# Computational notebook: a nanobody against a GSKIP domain-containing protein

The target was a GSKIP domain-containing protein from Pancrustacea, possibly shown as a single domain. The binder was a nanobody, numbered sequentially along the chain shown rather than by an antibody scheme.

Target: MSCEEEKVLCKEQWRSEANAVIQDVSSGLLSAAVSEVLEITDGGIYINVSTLEGNKYCIELSPNGFAIVGNGFDVRDLKEKQYFETPYSLLDSLSPMYRENFYKQLSSKLEEVQKQRD

Starting binder: QVQLVESGGGLVQAGGSLRLSCAASERTSNILLSGWFRQAPGKEREFVAAISSSGGYTDYADSVKGRFTISRDNNKNTISLQMNSLKPEDTAVYYCAALVLRRFGFRFKPDAHWGQGTQVTVSS

In silico complex, binder last:
Amino acid sequence: MSCEEEKVLCKEQWRSEANAVIQDVSSGLLSAAVSEVLEITDGGIYINVSTLEGNKYCIELSPNGFAIVGNGFDVRDLKEKQYFETPYSLLDSLSPMYRENFYKQLSSKLEEVQKQRD
Amino acid sequence: QVQLVESGGGLVQAGGSLRLSCAASERTSNILLSGWFRQAPGKEREFVAAISSSGGYTDYADSVKGRFTISRDNNKNTISLQMNSLKPEDTAVYYCAALVLRRFGFRFKPDAHWGQGTQVTVSS
């Protein structure tokens, strides 16, 4: 039996999803880790990030996508949420240094792949 | 399976302008980075320009900076390359490329896709 169909992910799957996100974005951040303080629920999981600028945020990963919920680790102090479909678009909005570092690396990777086609 | 289709190539006199477009079959939220490459006769394919899905990151080869502008229309799932002040040395086949996000379980993996190319010829 799988997790309940009403639920997008169960607790184990939320942790796995969050860890995959962290692995995919870590090169553009000082740190990223699942919150050990905020509980994982059927409604989602929280990820603490520290940007290269030194700013700290708490990010919610849920069925609605990615949202900034706090201006610090382990906090949900923001009144309104803006949801992003991917972690890349969220981090792009928060961190000019993330944007520069991450997409520069992706551009270099694209150049490497094109050489293999010939 | 993303398919990329270029358009807008052709013959133009030196100093003229052309606008290339690239349409993708997949929705824009799955494309991380798009770009243009070109290959002149007898030369290796070279980078021209790249743009992120948000449009907040752009990069250009030194040889085209100030003359070419890459842009993105996420609503129409297209990217464009505005080429101004064209020179004979810009003559090449121009290829659209994209890094498309693919989800494999709980991992995100960029996958590269290429168009078939469009010819740009700049006469002296």
């Amino acid at each position: 039996m799988s997790c309940e169909e009403e639920k997008v992910l169960c607790k184990e799957q939320w942790r796995s999803e969050a860890n995959a996100v962290i692995q995919d974005v870590s090169s553009g951040l000082l740190s990223a880790a699942v919150s050990e303080v905020l509980e994982i629920t059927d409604g989602g999981i929280y990820i603490n990030v520290s940007t290269l600028e030194g700013n700290k945020y708490c990010i919610e990963l849920s069925p609605n996508g990615f949202a900034i919920v706090g201006n610090g680790f382990d906090v949900r102090d923001l009144k309104e949420k803006q949801y992003f479909e991917t972690p890349y678009s969220l981090l792009d909005s928060l961190s000019p240094m993330y944007r520069e570092n991450f997409y520069k690396q992706l551009s270099s990777k694209l150049e490497e792949v094109q050489k293999q086609r010939d | 399976q993303v398919q990329l289709v270029e358009s807008g190539g052709g013959l133009v006199q030196a100093g003229g302008s052309l606008r290339l477009s690239c349409a993708a079959s997949e929705r824009t939220s799955n494309i991380l980075l798009s770009g243009w490459f070109r290959q002149a006769p007898g030369k290796e394919r070279e980078f021209v320009a790249a743009i992120s899905s948000s449009g907040g990151y752009t990069d250009y080869a030194d040889s085209v900076k100030g003359r070419f502008t890459i842009s993105r229309d996420n609503n129409k799932n297209t990217i464009s390359l505005q080429m101004n002040s064209l020179k004979p040395e810009d003559t090449a086949v121009y290829y659209c490329a994209a890094l498309v996000l693919r989800r494999f379980g709980f991992r995100f993996k960029p996958d590269a896709h290429w168009g078939q190319g469009t010819q740009v010829t700049v006469s002296s």

Everything said here about structure or binding came from computer prediction, not from measurement. Whether any of these designs really binds is unknown.

In the starting model, the nanobody sat against a largely helical face of the target. Its Leu32, Leu33, Ala97 and Leu99 lay around target Leu106 and Leu110, with Leu32 also touching Tyr88. Tyr57 rested on target Arg99, Glu100 and Tyr103, beside Ser52 on Tyr103. In the third loop (CDR3), Leu101 and Phe108 met Tyr88, Phe106 met Glu17 and Arg107 met Ala20. Framework residues Phe37, Arg45, Phe47 and Trp114 reached Leu110, Glu111, Gln114, Arg117 and Asp118. This was the first parent.

## 1. Phenylalanine 106 to serine

The modeled complex suggested that this CDR3 mutation, versus the parent, loosened binding to the target. In the parent, Phe106 lay against target Glu17. The variant's own pose was not predicted confidently, so its new contacts are unknown. Serine is small and polar, and probably could not replace the ring's nonpolar surface. The parent was kept.

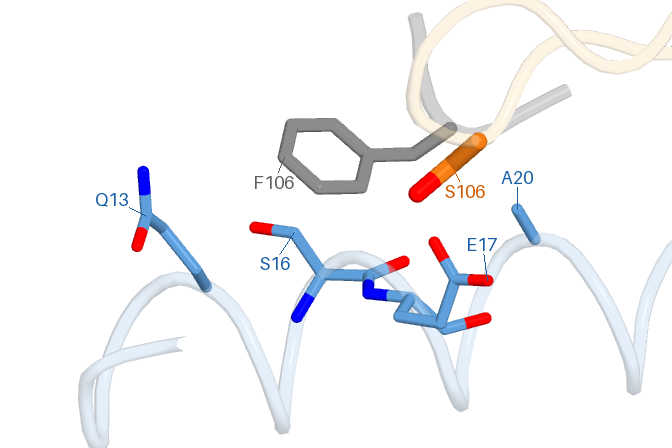
Phenylalanine 106 to serine, with the old side chain gray, the new one orange and target Gln13, Ser16, Glu17 and Ala20 blue, laid onto the earlier pose. Dashes in these pictures mark polar contacts in a single prediction; the text follows the consensus of the predictions, so the two can differ.

## 2. Tyrosine 57 to methionine, alanine 97 to tryptophan, phenylalanine 106 to isoleucine

Summary: the three mutations together and predicted binding to the target. Direction: downward. Tyr57 had covered target Arg99, Glu100 and Tyr103, Ala97 had touched Leu110, and Phe106 had touched Glu17. No reliable pose showed what replaced them. Two aromatic rings were lost and a bulky one was added at a small site; any of these may have contributed, and the variant cannot separate them. The parent stayed.

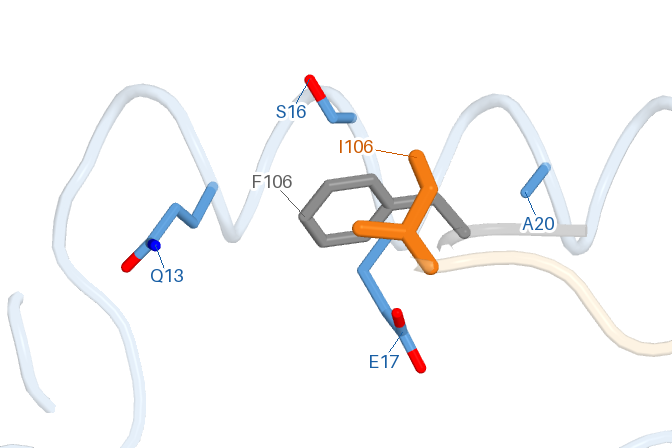
Phenylalanine 106 to isoleucine, laid onto the earlier pose, with target Gln13, Ser16, Glu17 and Ala20.

## 3. Serine 52 to lysine

The predicted outcome of this CDR2 mutation for engagement of the target was a loss. The parent's Ser52 sat against target Tyr103. The lysine model was too uncertain to give contacts. A long, charged chain was probably a poor substitute for a small residue beside that aromatic ring. The parent was unchanged.

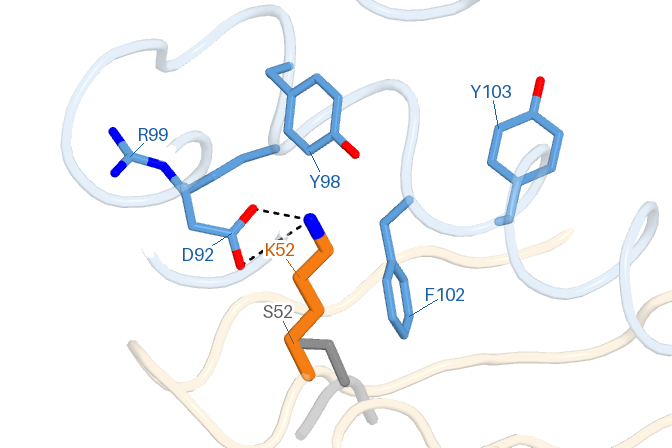
Serine 52 to lysine, with target Asp92, Tyr98, Arg99, Phe102 and Tyr103.

## 4. Tyrosine 57 to lysine, phenylalanine 108 to serine

Note on this pair: predicted binding went down. Tyr57 had lain over target Arg99, Glu100 and Tyr103, while Phe108 had met Tyr88. The new contacts could not be read with confidence. Both mutations removed an aromatic ring, and lysine also brought positive charge near Arg99, which may have hurt; the shares of the two are unknown. The parent remained in place.

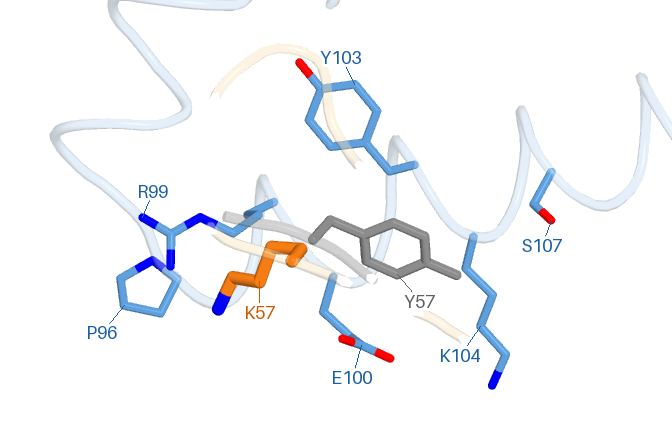
Tyrosine 57 to lysine, laid onto the earlier pose, with target Pro96, Arg99, Glu100, Tyr103, Lys104 and Ser107.

## 5. Leucine 99 to valine

The modeled complex suggested that this CDR3 mutation, versus the parent, did not appreciably change binding to the target. Leu99 had packed against target Leu106 and Leu110. The variant's pose was uncertain, but valine is also nonpolar, only slightly smaller, and may have served about as well. Without a gain, the mutation was not carried forward.

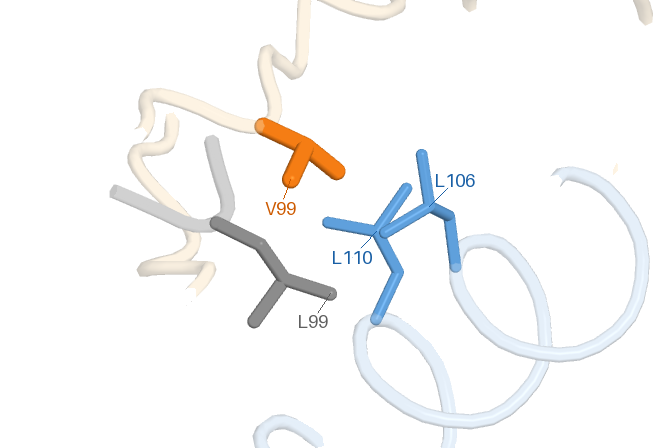
Leucine 99 to valine, with target Leu106 and Leu110.

## 6. Glycine 56 to leucine, leucine 99 to glycine

Summary: this pair and predicted binding to the target. Direction: downward. Gly56 had made only slight contact with target Arg99, whereas Leu99 had rested on Leu106 and Leu110. The variant gave no dependable pose. Glycine has no side chain to fill the space beside those leucines, a likely cost, though the effect of Leu56 was not isolated. The parent was retained.

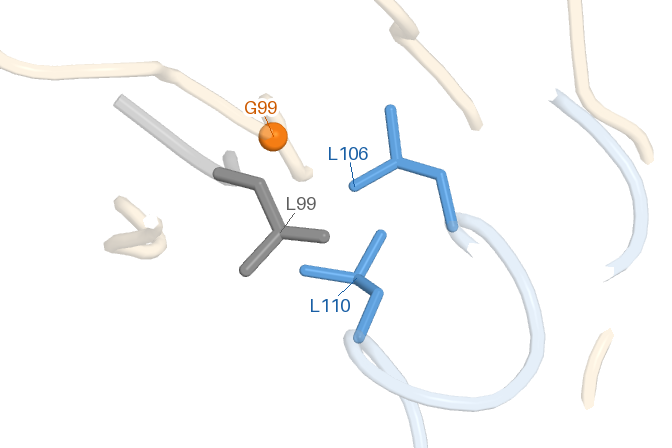
Leucine 99 to glycine, with target Leu106 and Leu110.

## 7. Phenylalanine 108 to asparagine, proline 110 to leucine

The predicted outcome of this pair for engagement of the target was no change. Phe108 had packed on target Tyr88; Asn108 touched only the edges of Pro87 and Tyr88. Residue 110 remained at the fringe of Leu106 before and after. Weaker contact at 108 might have been offset elsewhere, but the contacts do not show how. Neither mutation was kept.

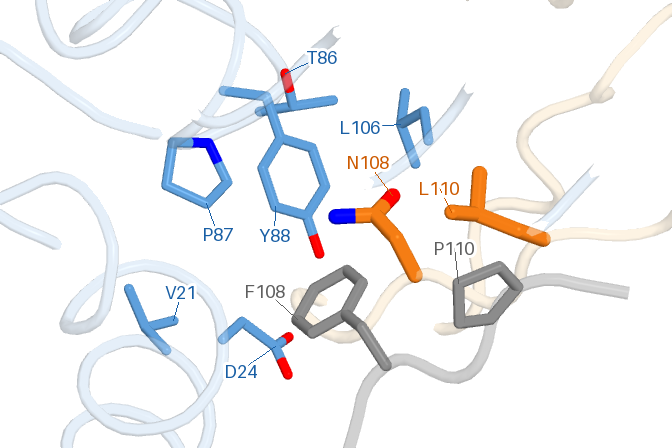
Phenylalanine 108 to asparagine and proline 110 to leucine, with target Val21, Asp24, Thr86, Pro87, Tyr88 and Leu106.

## 8. Tyrosine 57 to tryptophan, proline 110 to leucine

Note on this pair: predicted binding went up. Trp57 packed on target Glu100, Tyr103 and Lys104 and hydrogen-bonded to Glu100, giving up the tyrosine's packing on Arg99. Leu110 now packed on Leu106. Elsewhere, Arg107 formed a salt bridge with Glu17, and Phe108 reached Phe66. The larger aromatic ring and the added nonpolar side chain could both have helped; neither can be credited alone. This variant became the parent.

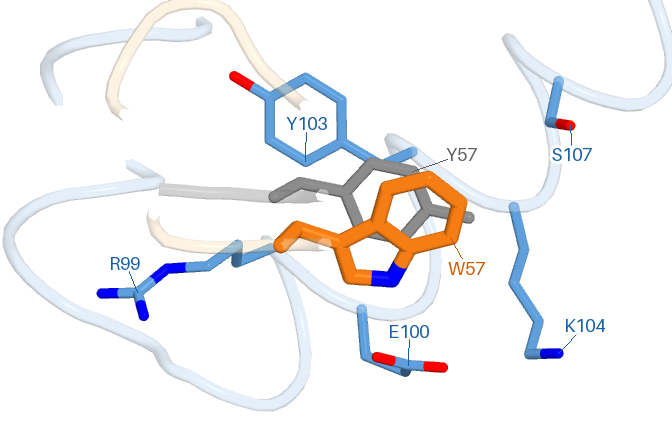
Tyrosine 57 to tryptophan, with target Arg99, Glu100, Tyr103, Lys104 and Ser107.

## 9. Leucine 101 to arginine, phenylalanine 106 to leucine, arginine 107 to threonine

The modeled complex suggested that these three CDR3 mutations, versus the parent, loosened binding to the target. Arg101 kept its packing on target Tyr88 and added a hydrogen bond. Phe106, however, had packed on Leu9, Trp14, Leu61, Ser62 and Pro63, and Leu106 only grazed Ser16 and Ala20. Thr107 lost Arg107's hydrogen bond to Ser16 and salt bridge with Glu17. Arg103 picked up a salt bridge with Glu17, and Ser54 a hydrogen bond to Asp92, without evident rescue. Loss of the ring and of the charge at 107 are plausible causes, not separable here. The parent was kept.

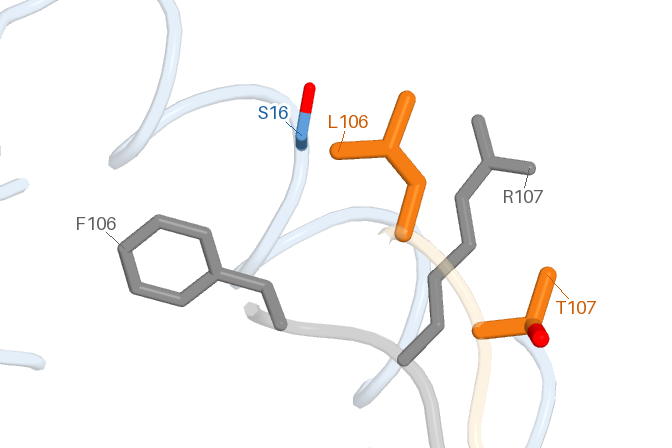
Phenylalanine 106 to leucine and arginine 107 to threonine, with the old binder laid onto the new pose and target Ser16.

## 10. Leucine 99 to valine

Summary: this mutation, now tried in the newer parent, and predicted binding to the target. Direction: upward. Both leucine and valine packed on target Leu106 and Leu110. Valine preserved the nonpolar contact, but the contacts do not explain the gain, or why the same mutation had been neutral in the starting design. Val99 was carried forward in the new parent.

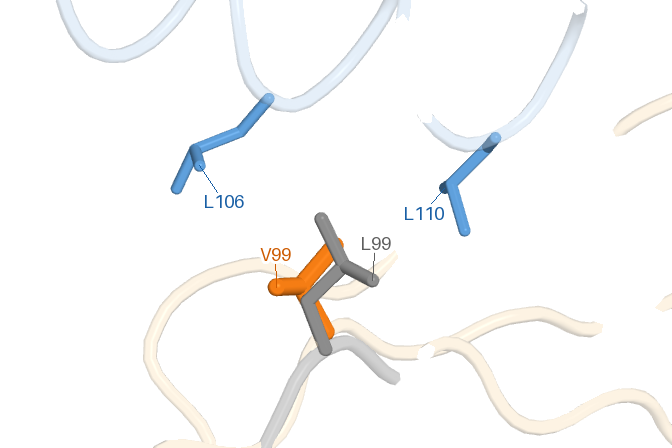
Leucine 99 to valine, with target Leu106 and Leu110.

## 11. Leucine 32 to valine, aspartate 59 to glutamate, arginine 103 to lysine

The predicted outcome of this trio for engagement of the target was a large loss. Leu32 had packed on target Phe102 and Leu106; Val32 made only light contact with Tyr103 and Leu106. Asp59 had formed a salt bridge with Lys104, while Glu59 lay near the like-charged Glu100. Residue 103 stayed at the margin of Glu85. The smaller side chain and the unfavorable charge pairing may both have contributed. The parent stood.

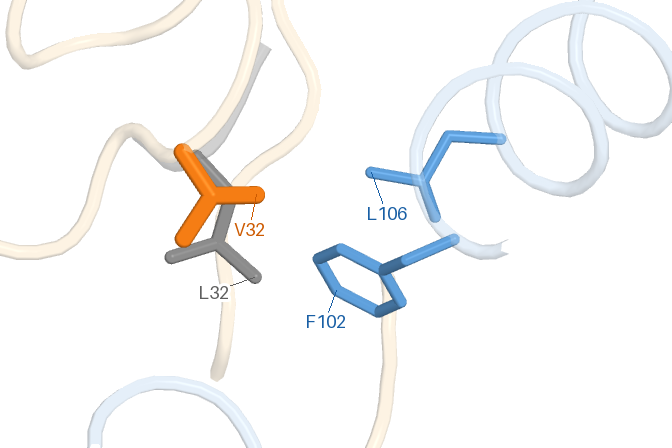
Leucine 32 to valine, with target Phe102 and Leu106.

## 12. Arginine 102 to valine

Note on this CDR3 mutation: predicted binding went down. Neither Arg102 nor Val102 held a steady contact with the target. Phe106 shifted, losing Leu61 and Ser62 while gaining Glu17, and Leu101 gained Thr86. These rearrangements do not clearly account for the loss. The parent was left as it was.

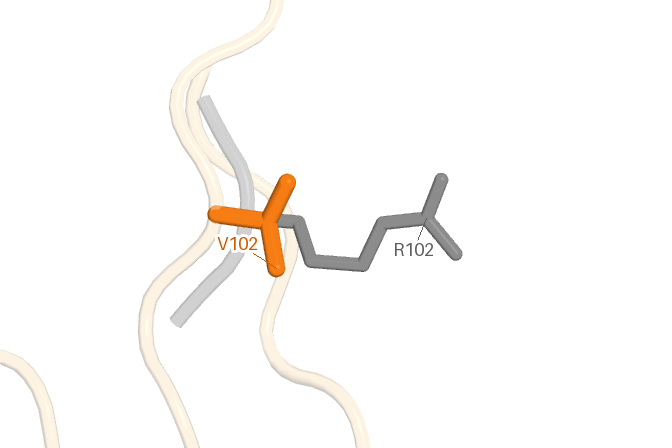
Arginine 102 to valine, with no target residue close enough to be drawn.

## 13. Aspartate 59 to glutamate, alanine 97 to valine

The modeled complex suggested that this pair, versus the parent, greatly loosened binding to the target. Glu59 again gave up the salt bridge with target Lys104 and lay near Glu100. Val97 still packed on Leu110, as Ala97 had, but Leu32 lost Leu106, Trp114 lost Leu110 and Arg107 lost Ala20. Like charges near each other probably counted against Glu59, though the part played by Val97 is unresolved. The parent was retained.

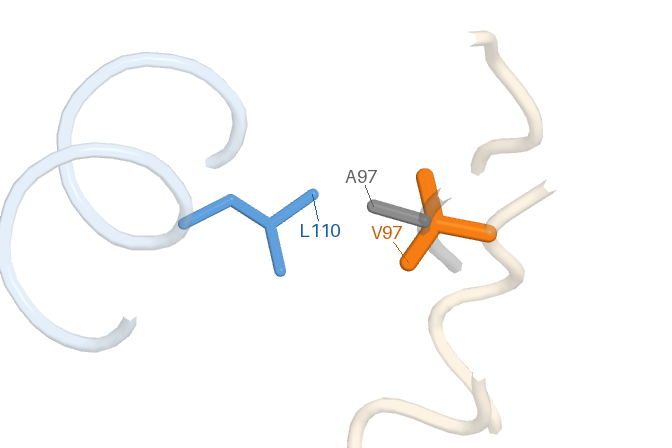
Alanine 97 to valine, with target Leu110.

## 14. Leucine 33 to valine, leucine 101 to threonine

Summary: this pair and predicted binding to the target. Direction: downward. Val33 kept target Leu106 but lost Ser107. Leu101 had packed on Tyr88, whereas Thr101 only brushed Thr86. Leu32 gained Tyr88 and Phe106 gained Glu17, yet the overall prediction still fell. Reduced nonpolar surface at both positions is a reasonable explanation, without dividing the blame. The parent stayed.

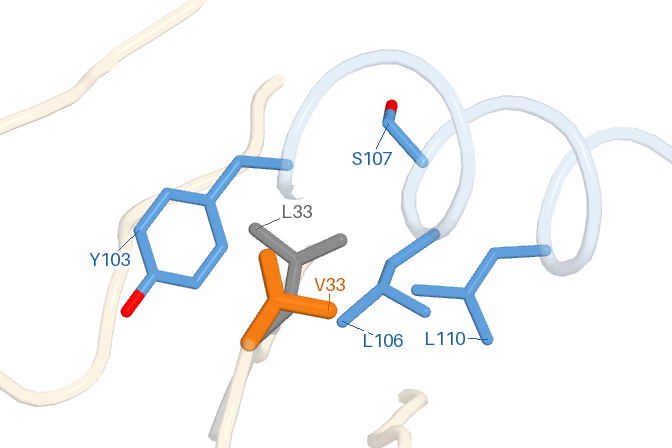
Leucine 33 to valine, with target Tyr103, Leu106, Ser107 and Leu110.

## 15. Serine 54 to asparagine, arginine 103 to tryptophan, alanine 112 to proline

The predicted outcome of this trio for engagement of the target was an improvement. Trp103 packed on target Glu85 and Thr86, where Arg103 had barely met Glu85. Pro112 packed on Val113, and Asn54 came to the edge of Asp92. Leu101 also gained Thr86, while Phe106 lost Ser62. The added contact surface may have helped, but no single mutation was isolated. All three entered the new parent.

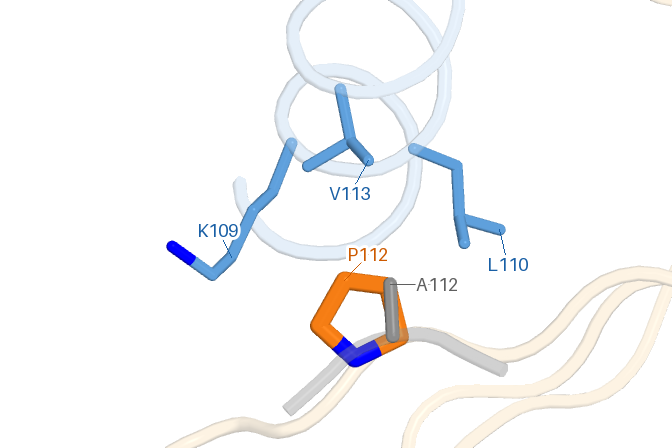
Alanine 112 to proline, with target Lys109, Leu110 and Val113.

## 16. Leucine 101 to valine

Note on this CDR3 mutation: predicted binding went up. Leu101 had packed on target Thr86 and Tyr88; Val101 kept only Thr86. Meanwhile Leu32 took up packing on Tyr88, Asn54 hydrogen-bonded to Asp92 and Trp57 regained Arg99, although Leu110 lost Leu106 and Lys109. The smaller nonpolar side chain may have let its neighbors settle better. Val101 was carried into the new parent.

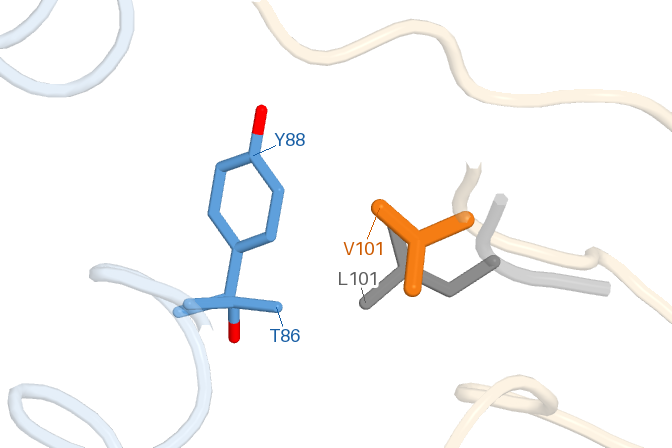
Leucine 101 to valine, with target Thr86 and Tyr88.

## 17. Arginine 27 to serine, serine 52 to threonine, asparagine 54 to aspartate

The modeled complex suggested that this trio, versus the parent, loosened binding to the target by a large margin. Ser27 lost Arg27's salt bridge with target Glu85. Thr52 still packed on Tyr103. Asp54 replaced a hydrogen bond to Asp92 with a nearby like charge, despite a new salt bridge with Arg99. Leu32 lost Tyr88, and Phe108 lost Phe66 and Thr86. The poorer charge pairing at 27 and 54 likely mattered, in unknown proportion. The parent was unchanged.

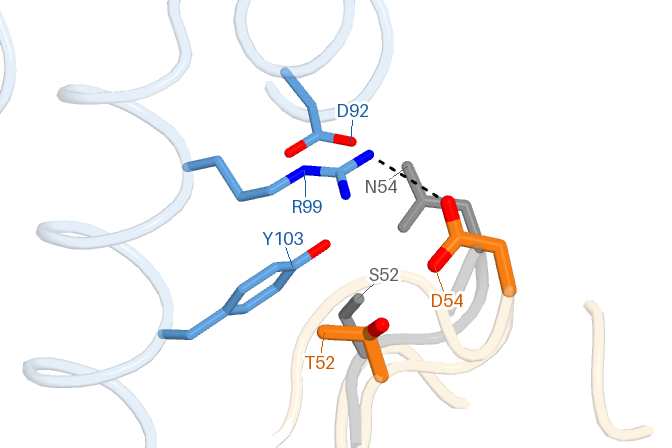
Asparagine 54 to aspartate and serine 52 to threonine, with target Asp92, Arg99 and Tyr103.

## The final design and what this target wants

The best design was the variant from section 16, predicted to be far better than the start. It carried Asn54, Trp57, Val99, Val101, Trp103, Leu110 and Pro112.

Final binder: QVQLVESGGGLVQAGGSLRLSCAASERTSNILLSGWFRQAPGKEREFVAAISSNGGWTDYADSVKGRFTISRDNNKNTISLQMNSLKPEDTAVYYCAAVVVRWFGFRFKLDPHWGQGTQVTVSS

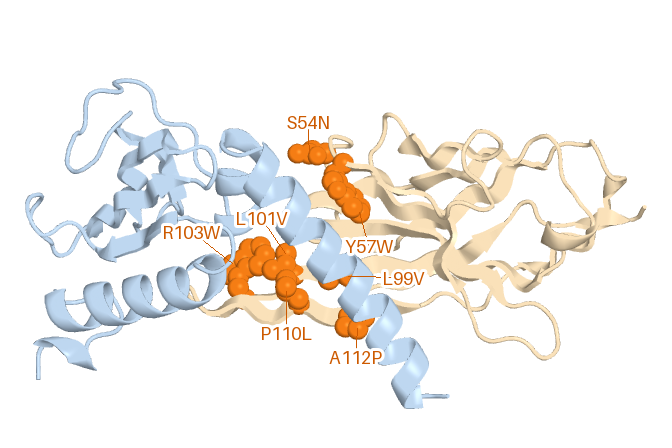
The whole final complex, with the target pale blue, the binder pale orange and the side chains that differ from the start as orange spheres.

The predictions favor a nonpolar center around target Leu106 and Leu110, served by binder Leu32, Leu33, Ala97 and Val99. At 99, valine was neutral or better, while glycine appeared only in a losing pair. Position 101 favored valine; threonine and arginine lost there, but always in company.

Aromatic side chains suit two more places. At 57, tryptophan covers Arg99, Glu100, Tyr103 and Lys104; methionine and lysine fared worse in combinations. At 106, phenylalanine reaches Trp14, Glu17, Leu61 and Phe66. Serine alone was worse there, and isoleucine and leucine were each part of losing sets. Phe108 looks useful but less settled, since asparagine came through one pair without a loss.

Charge needs matching: Arg27 with Glu85, Asp59 with Lys104, and Arg107 with Glu17. Glutamate at 59 appeared in two large losses, and aspartate at 54 in another, so extra negative charge near Glu100 or Asp92 is best avoided. Position 52 should stay small, as lysine alone was worse. Arg102 is worth keeping, although its contacts do not say why. Trp103, Leu110 and Pro112 belong to winning combinations, but their separate value remains untested.